The surface covered by this binder is a patchwork of helices and loops on a RES domain-containing protein from a Bacteroidota bacterium. It offers aromatic rings, exposed backbone and scattered charges. Facing it is a minibinder of 66 residues in three helices. Every structure and binding effect here is computed, not measured.

The target reads: MFLYRIAQCKFLKDLSGYGAEKFGGRWNTKGVPAIYFSSSLSLSTLELLVNSTENSLIKDICYIKIEIPDNYKLKIFEKKELPNTWNQYPYSTETVEAGTKILNDKKYGGLKIPSAVLPIESYPEEFNIILNPLYEEFKHVKIYTSDKYNPDKRLI

The starting binder reads: GDDDDEDALEFQQRAQTLKQLYIDYIRSGSGIDKKLAKKARKELKEVIKEHGGDEDDIEYYLFNFA

In silico complex, binder last:
């Protein structure tokens, strides 16, 4: 399957999970490496827009398209398994702890969850995947394409 | 350990709250909200420093998808 991530071009090819490790995210605690991907470039664009202002981030951004095997070991969250606060803003400790438990479990390479920027009814057709860069099979992840990203001016 | 986990979760709660306030104030576009955005950004910088960050980390934190 193909996954998408948007980042500043100078950080685009950093697949160490450094940013999420340093600051945490909705599904990982600070100190745990993670890389957040979306099921489409469109969803990655929505994630960028809700998490940034029009200042420096809209400038000099790139996208990456990666491929993971269809049998990649993922914890796939069912709707009923989601913490009640899964789409809360600011995000809760419940999703941070739930995601971190999976990322620390060596039998998984990551997790599949809905995006908090979309209605739950869009899941599982639209989703985010969080990959653990320390997972043994992560070394087999392939960069399919990467390029400069110039969003339509009407989006900014 | 457990104390480190609580410190990390506390950081995440405080930092994301301040980041969201910053974004909301900037987007409102009012002069009063621009002052509040600067205050939120300054407080976010202090929170980052309290948890082992440096001066450059605030730009990274504000403008990264995580």
């Amino acid at each position: 399957m193909f996954l998408y991530r948007i980042a500043q071009c100078k950080f685009l090819k950093d697949l160490s999970g450094y940013g999420a490790e340093k600051f945490g995210g909705r599904w990982n605690t600070k100190g745990v490496p993670a890389i957040y991907f979306s099921s489409s470039l469109s969803l990655s664009t929505l994630e960028l827009l809700v998490n940034s202002t029009e200042n420096s981030l809209i400038k000099d951004i790139c996208y990456i398209k990666i491929e993971i095997p269809d049998n990649y070991k993922l914890k796939i969250f069912e709707k009923k398994e989601l913490p009640n606060t899964w789409n809360q803003y600011p995000y809760s400790t419940e999703t941070v702890e739930a995601g971190t438990k999976i990322l620390n479990d060596k039998k998984y390479g990551g997790l599949k969850i809905p995006s908090a920027v979309l209605p739950i009814e869009s899941y599982p057709e639209e989703f985010n995947i969080i990959l653990n860069p320390l997972y043994e099979e992560f070394k087999h992840v392939k960069i399919y394409t990467s390029d400069k990203y110039n969003p339509d001016k009407r989006l900014i | 350990g457990d104390d480190d986990d609580e410190d990390a979760l506390e950081f995440q709660q405080r930092a994301q709250t301040l980041k969201q306030l910053y974004i909301d104030y900037i987007r409102s576009g009012s002069g009063i909200d621009k002052k509040l955005a600067k205050k939120a950004r300054k407080e976010l910088k202090e929170v980052i420093k309290e948890h082992g960050g440096d001066e450059d980390d605030i730009e990274y934190y504000l403008f990264n998808f995580a």

At each step we change the binder and compare it with the baseline, the best design so far.

## Step 1: Q13R/R27W/L62Y

In the binder's first helix, Gln13 rests on target Thr93, and Arg27 hydrogen-bonds to the backbone of target Leu49 and Ser52. Leu62, in the third helix, grazes target Asn51. The variant behaves as a severely compromised binder in the prediction.

Trp27 lies against target Asn55, while Arg13 and Tyr62 make only glancing contact. Losing arginine's backbone bonds is a plausible cause.

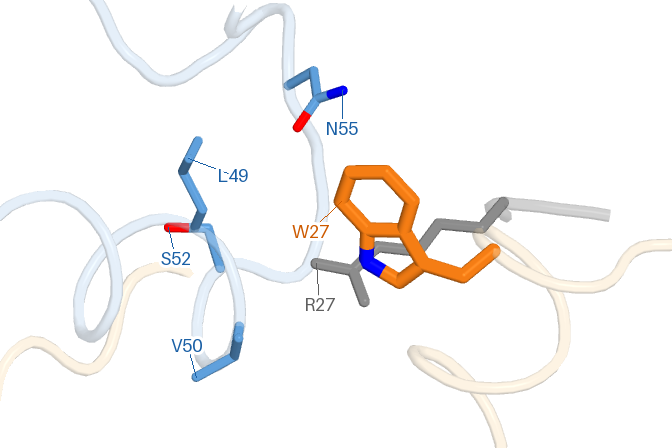
R27W near target Leu49, Ser52 and Asn55, with the old side chain gray, the new one orange and target residues blue. The close-ups each come from a single predicted structure, whose polar contacts are dashed; some don't hold up in repeat predictions, and the text doesn't count them.

## Step 2: A8D/R27Y/N64W

Binder Ala8, early in the first helix, touches target Lys30. Arg27 holds the target's backbone, and Asn64, in the tail, has no steady partner. Predicted binding worsens sharply.

Asp8 forms a salt bridge with Lys30 and Trp64 meets target Arg5, but Tyr27 only brushes Leu49. The new contacts apparently cannot replace arginine's bonds.

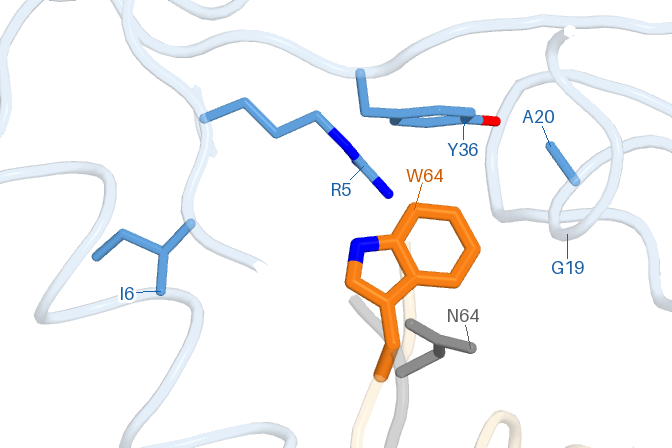
N64W with target Arg5, Ile6 and Tyr36.

## Step 3: Q12L/D57I/A66M

Binder Gln12, in the first helix, hydrogen-bonds to target Thr29, Tyr91 and the backbone of Gly25, Asn28 and Lys30. Asp57, in the third, pairs with target Lys22, and terminal Ala66 skims the surface. These changes seem highly unfavorable to predicted binding.

No reliable placement emerges. Leucine and isoleucine side chains cannot make those polar bonds, which probably matters.

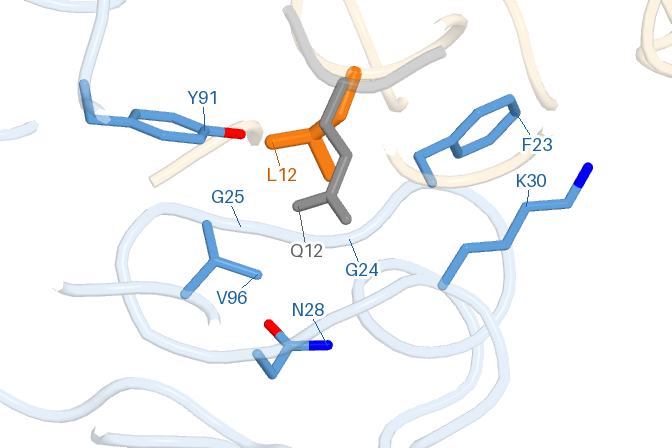
Q12L beside target Gly25, Asn28, Lys30 and Tyr91.

## Step 4: A8S/F11M/Q16F

All three lie in the binder's first helix. Ala8 touches target Lys30, Phe11 meets target Phe23 and Lys30, and Gln16 lies on target Pro90 and Tyr91, bonding to the latter's backbone. Predicted affinity drops steeply.

The binder's position becomes uncertain. An aromatic contact and a hydrogen bond are removed together, and either could be responsible.

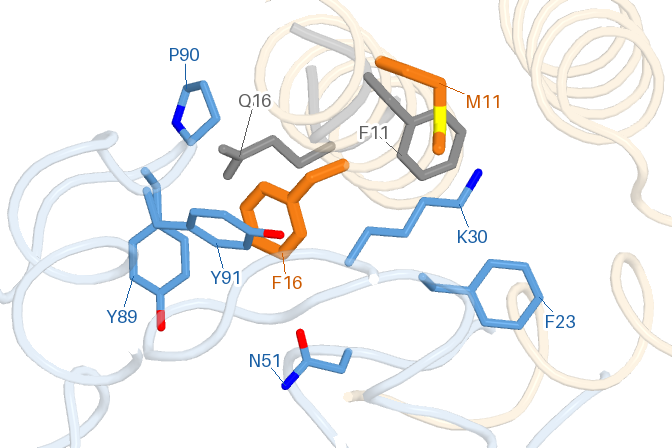
Q16F and F11M with target Phe23, Lys30, Pro90 and Tyr91.

## Step 5: F11P/Q13S/L62W

Binder Phe11 sits against target Phe23 and Lys30, Gln13 against Thr93, and Leu62 just reaches Asn51. The modelled variant is a much poorer binder.

It finds no convincing fit. Proline removes the ring and lacks the backbone hydrogen a helix needs, making it a natural suspect.

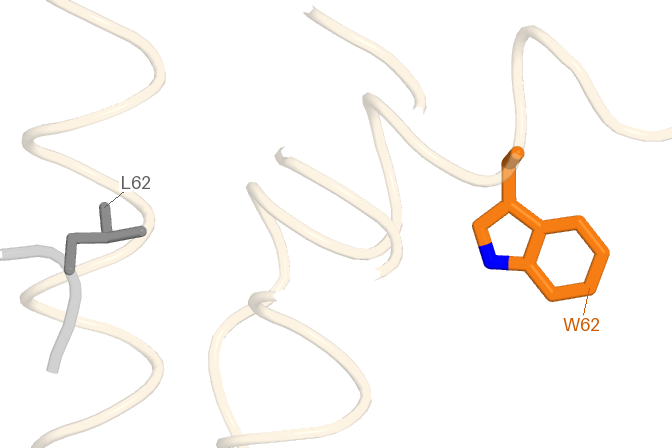
L62W laid onto the earlier design's pose, with no target residue close enough to draw.

## Step 6: G29K/I58L/A66Q

Neither Gly29, in a binder loop, nor Ile58, in the third helix, has steady target contact. Ala66 grazes target Gly24, Gly25 and Tyr36. Predicted binding worsens.

Gln66 now settles against those three and target Ala20, while Lys29 and Leu58 stay clear. Binder Ile26 loses target Thr53, but the contacts offer no clear explanation.

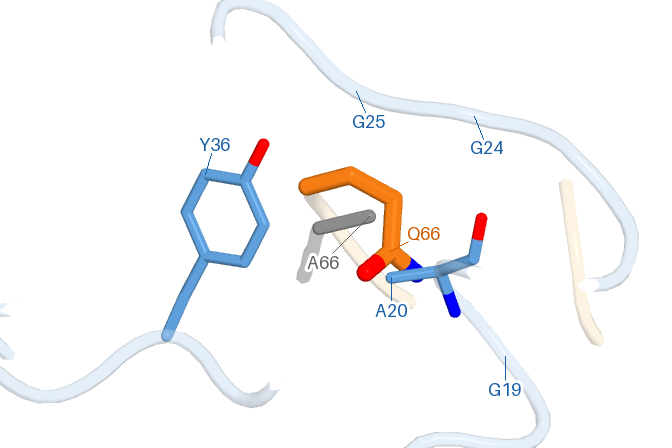
A66Q among target Ala20, Gly24, Gly25 and Tyr36.

## Step 7: Q20M/N64S/A66Q

Binder Gln20, in the first helix, and Asn64 have no steady partners, and Ala66 again only skims the target. The combination appears favorable to predicted binding, and all three changes enter the baseline.

Met20 lies against target Tyr89 and Pro90, whose rings suit a flexible hydrophobic chain. Gln66 reaches target Ala20, Gly25 and Tyr36, Ser64 stays free, and binder Gln16 loses its backbone bond. Added coverage may explain the gain, though A66Q also appeared in the previous step's loss.

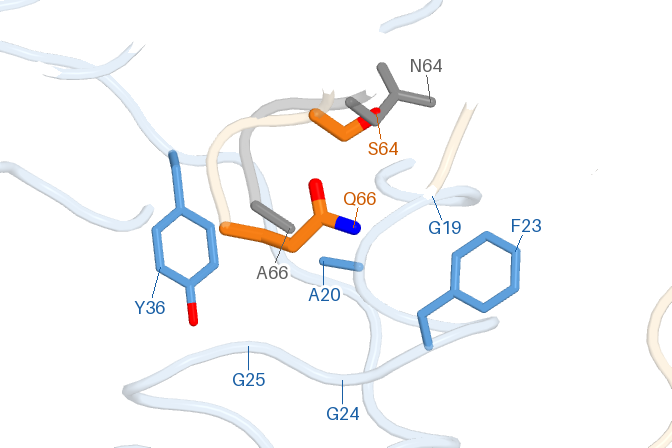
A66Q and N64S with target Ala20, Gly25 and Tyr36.

## Step 8: K19V/I23V/F63Y

In the binder's first helix, Lys19 touches target Asn51, and Ile23 touches Asn51 and Thr53. Phe63, in the third, lightly contacts target Leu48 and residues 56 to 58. Computed affinity falls a long way.

No dependable arrangement is found. Two shorter valines, poor helix formers, may leave Asn51 uncovered.

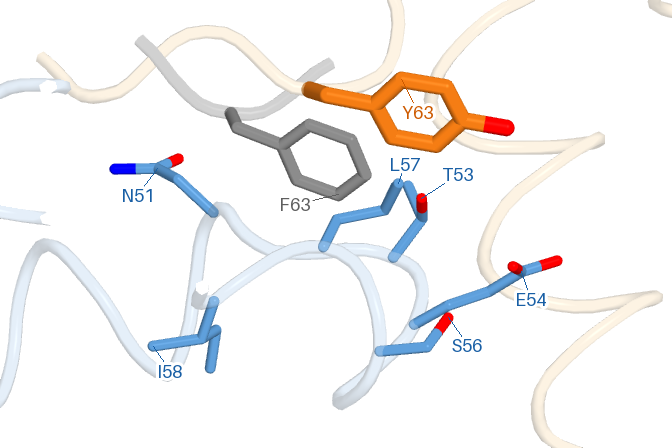
F63Y near target Ser56, Leu57 and Ile58.

## Step 9: Q16K/R27K/F65M

Binder Gln16 rests on target Tyr91, and Arg27 now bonds to the backbone of Leu49, Val50 and Ser52. Phe65, in the tail, lies against target Tyr36, Glu47 and Asn128. This variant is predicted to be badly compromised.

Its placement is unresolved. Lysine keeps arginine's charge but lacks its broad array of hydrogen-bond donors, so charge alone may be insufficient. Losing the Phe65 ring could also contribute.

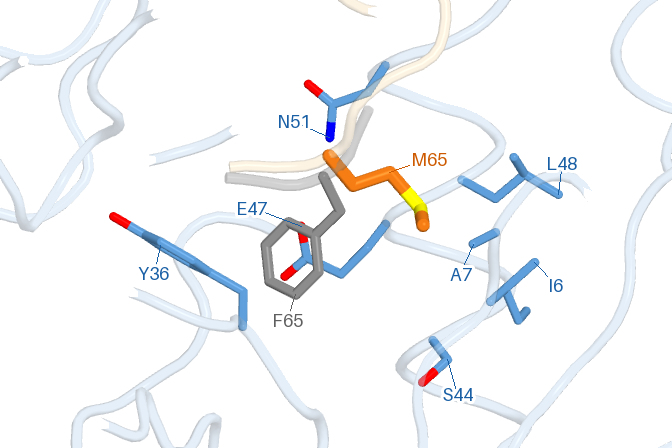
F65M with target Tyr36, Glu47 and Leu48.

## Step 10: A8D/Q16W/D57V

Binder Ala8 brushes target Thr29 and Lys30, Gln16 touches Tyr91, and Asp57 contacts Phe23 while pairing with Lys22. Modelled binding worsens greatly.

Asp8 again pairs with Lys30, and Trp16 covers Pro90 and Tyr91. Val57 keeps its neighbors but cannot form the salt bridge, a loss that may outweigh those additions.

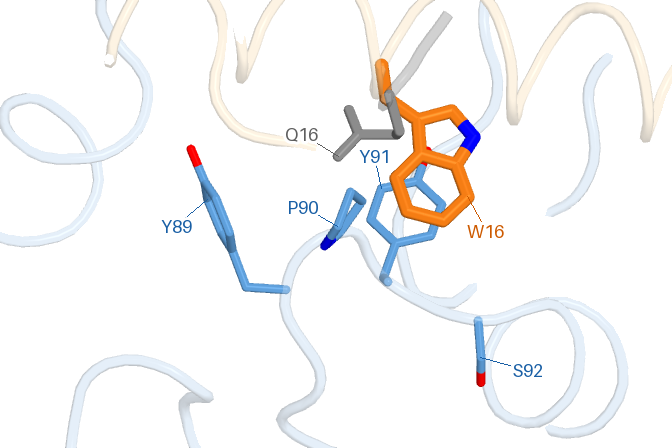
Q16W beside target Pro90 and Tyr91.

## Step 11: Q12R/R27Y/S64P

Binder Gln12 and Arg27 each make several bonds to the target's backbone, while Ser64 has no steady contact. The set looks strongly unfavorable to predicted binding.

The complex cannot be modelled with confidence. Both bonding networks are probably disrupted: tyrosine offers one donor, and arginine is longer than glutamine and cannot accept hydrogen bonds as its amide does.

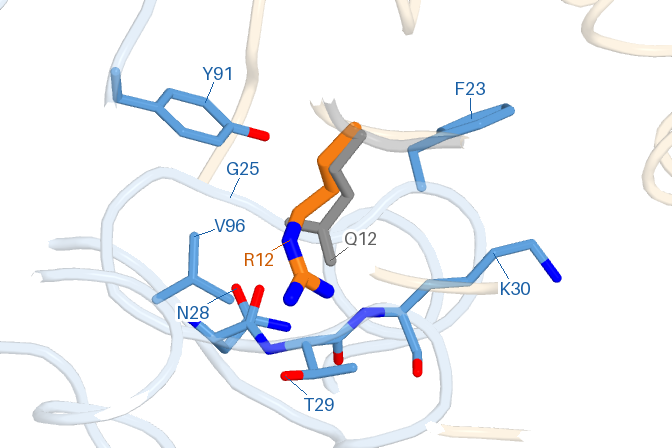
Q12R laid onto the earlier design's pose, near target Gly25, Asn28, Lys30 and Tyr91.

## Step 12: D5K/I26M/Y60E

At opposite ends of the binder's first helix, Asp5 has no steady partner and Ile26 touches target Thr53. Tyr60, in the third, lies against target Phe11, Gly19 and Phe23. Predicted affinity improves, and all three changes join the baseline.

Lys5 forms a salt bridge with target Glu97, and Glu60 forms one with target Lys22 while still touching Phe23. Met26 keeps Thr53. Matching charges at two separate places is a likely reason, though no change is tested alone.

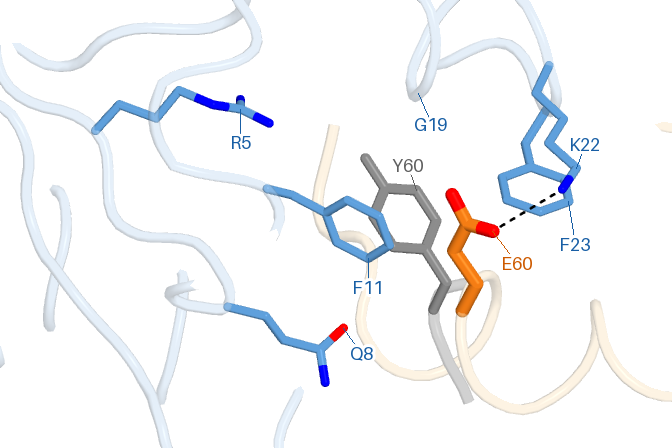
Y60E with target Phe11, Gly19, Lys22 and Phe23.

## Step 13: K5E/A8P/L62W

Binder Lys5 pairs with target Glu97, Ala8 touches Lys30, and Leu62 grazes Asn51. The variant behaves as a far weaker binder in the model.

Glu5 loses contact, Pro8 and Trp62 touch only lightly, and binder Glu60 lets go of target Lys22 and Phe23. Repulsion from Glu97 and a proline-distorted helix are both plausible.

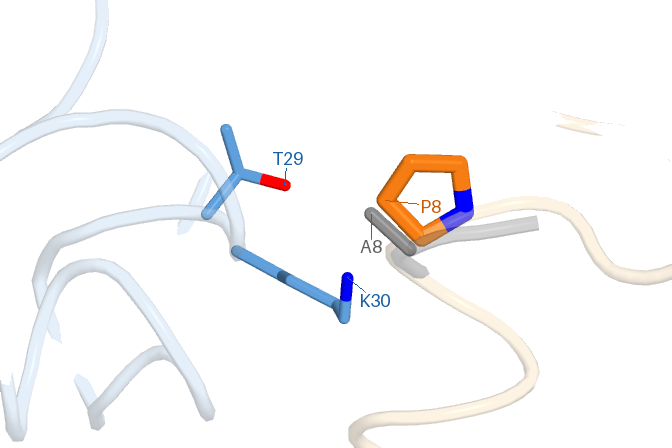
A8P beside target Thr29 and Lys30.

## Step 14: I23L/K34R/H51F

Binder Ile23 lies on target Asn51 and Thr53. In the second helix, Lys34 has no steady partner and His51 brushes target Lys30. Predicted binding holds, and the baseline stays.

Leu23 keeps both contacts and adds target Ser52, while Arg34 and Phe51 remain peripheral. Preserving size and hydrophobic character at position 23 seems sufficient.

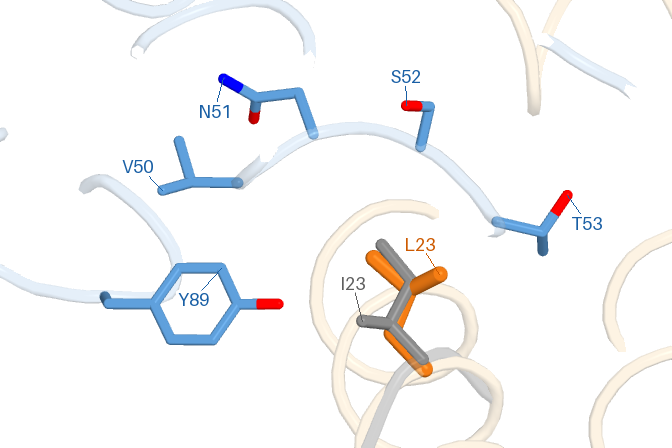
I23L with target Asn51, Ser52 and Thr53.

## Step 15: Q16Y/E60F/Y61V

Binder Gln16 touches target Tyr91. In the third helix, Glu60 pairs with target Lys22, and both it and Tyr61 touch Phe23. These changes appear very damaging to predicted binding.

Tyr16 covers Pro90 and Tyr91, Phe60 meets target Phe11, Gly19 and Phe23, and Val61 keeps Phe23. However, the salt bridges from binder positions 5 and 60 both vanish, and the new ring contacts apparently do not compensate.

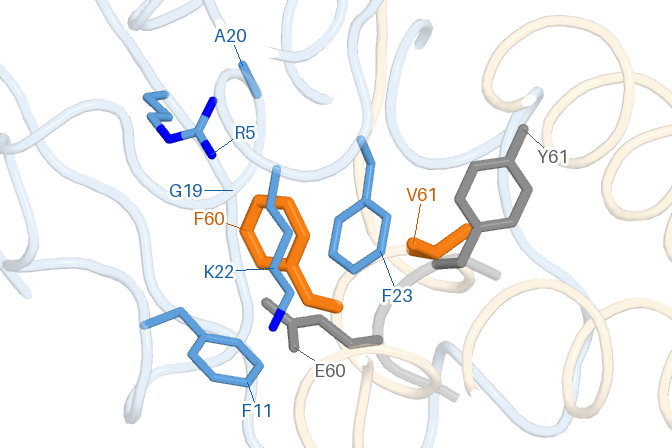
E60F and Y61V with target Phe11, Gly19, Lys22 and Phe23.

## Step 16: R27E/K34N/Y61K

Binder Arg27 holds the backbone of target Leu49, Val50 and Ser52, Lys34 is free, and Tyr61 rests on Phe23. Expected affinity drops drastically.

No trustworthy pose results. Glutamate cannot donate hydrogen bonds to backbone carbonyls, and lysine removes an aromatic partner for Phe23. Both may matter.

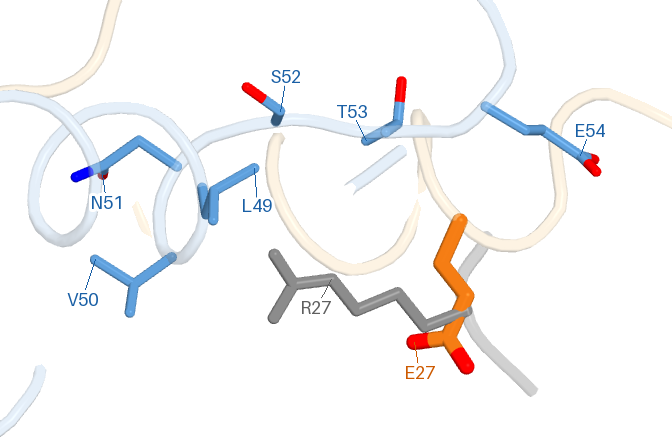
R27E laid onto the earlier design's pose, near target Leu49, Val50 and Ser52.

## Step 17: G53L/D56E/F63M

Binder Gly53, in a loop, and Asp56, in the third helix, have no steady contacts. Phe63 now sits against target Ala7, Gln8 and Ile61. The variant is predicted to bind about as well as the baseline, which we keep.

Leu53 reaches target Lys22, Phe23 and Lys30, Glu56 stays free, and Met63 touches Gln8 and Leu57. These positions may be tolerant, or gains and losses may cancel.

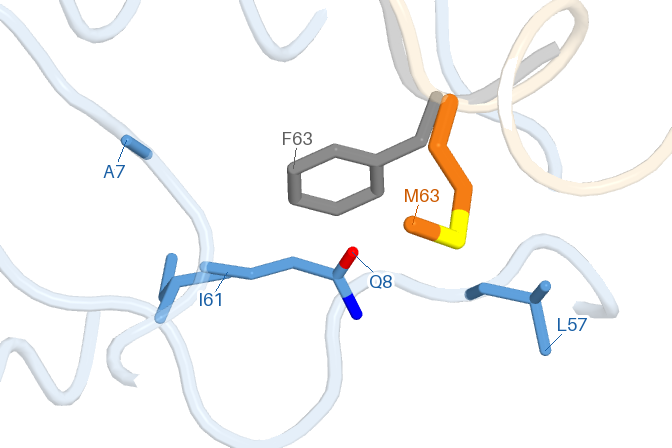
F63M with target Ala7, Gln8, Leu57 and Ile61.

## Step 18: K5I/L62M/Q66I

Binder Lys5 pairs with target Glu97, Leu62 skims Asn51, and Gln66 touches Ala20 and Tyr36. Computed binding worsens.

Ile5 has no steady contact, Met62 still only grazes Asn51, and Ile66 keeps just Tyr36. The missing salt bridge and reduced tail contact could each contribute.

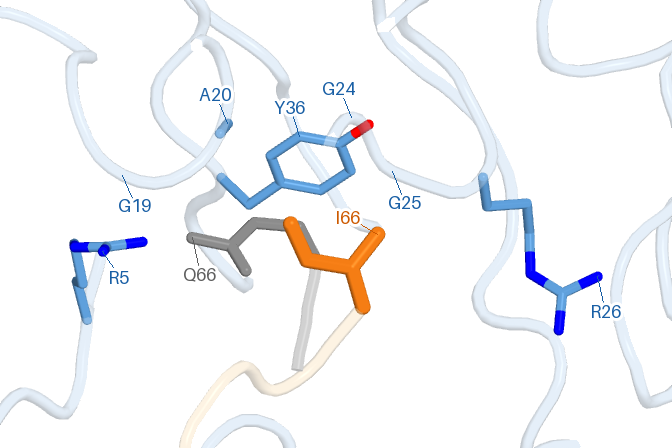
Q66I with target Ala20 and Tyr36.

## What this target wants

The best design is the baseline from step 12, carrying D5K/Q20M/I26M/Y60E/N64S/A66Q. It is predicted to bind better than the start, with a confidently modelled interface.

Its sequence is: GDDDKEDALEFQQRAQTLKMLYIDYMRSGSGIDKKLAKKARKELKEVIKEHGGDEDDIEEYLFSFQ

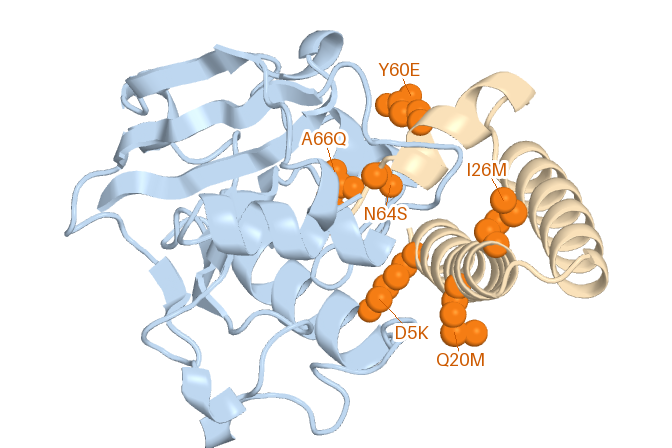
The whole final complex, with the target pale blue, the binder pale orange and side chains that differ from the start as orange spheres.

Because changes always come in groups, the lessons about single positions are inferences. The predictions favor two polar anchors on the binder's first helix: Gln12 for the target loop from Gly25 to Lys30, and Arg27 for the backbone of Leu49, Val50 and Ser52. They also favor matched charges, with binder Lys5 facing target Glu97, and binder Asp57 and Glu60 facing target Lys22.

Around these, the favored design places binder Phe11 and Tyr61 against target Phe23, Met20 against target Tyr89 and Pro90, and a medium-sized hydrophobic residue at 23 against target Asn51 and Thr53. Binder Gln16 rests on target Tyr91. In the tail, Phe65 covers target Ile6 and Leu48, and Gln66 reaches Ala20 and Tyr36.

The predictions argue against replacing either anchor, putting proline in the first helix, or trading salt bridges for hydrophobic contact. Aromatic residues at binder position 16 appear only in much weaker predicted binders, as does the salt bridge from Asp8 to target Lys30. On this surface, a new contact seems to be worth little when an established polar bond is given up alongside it.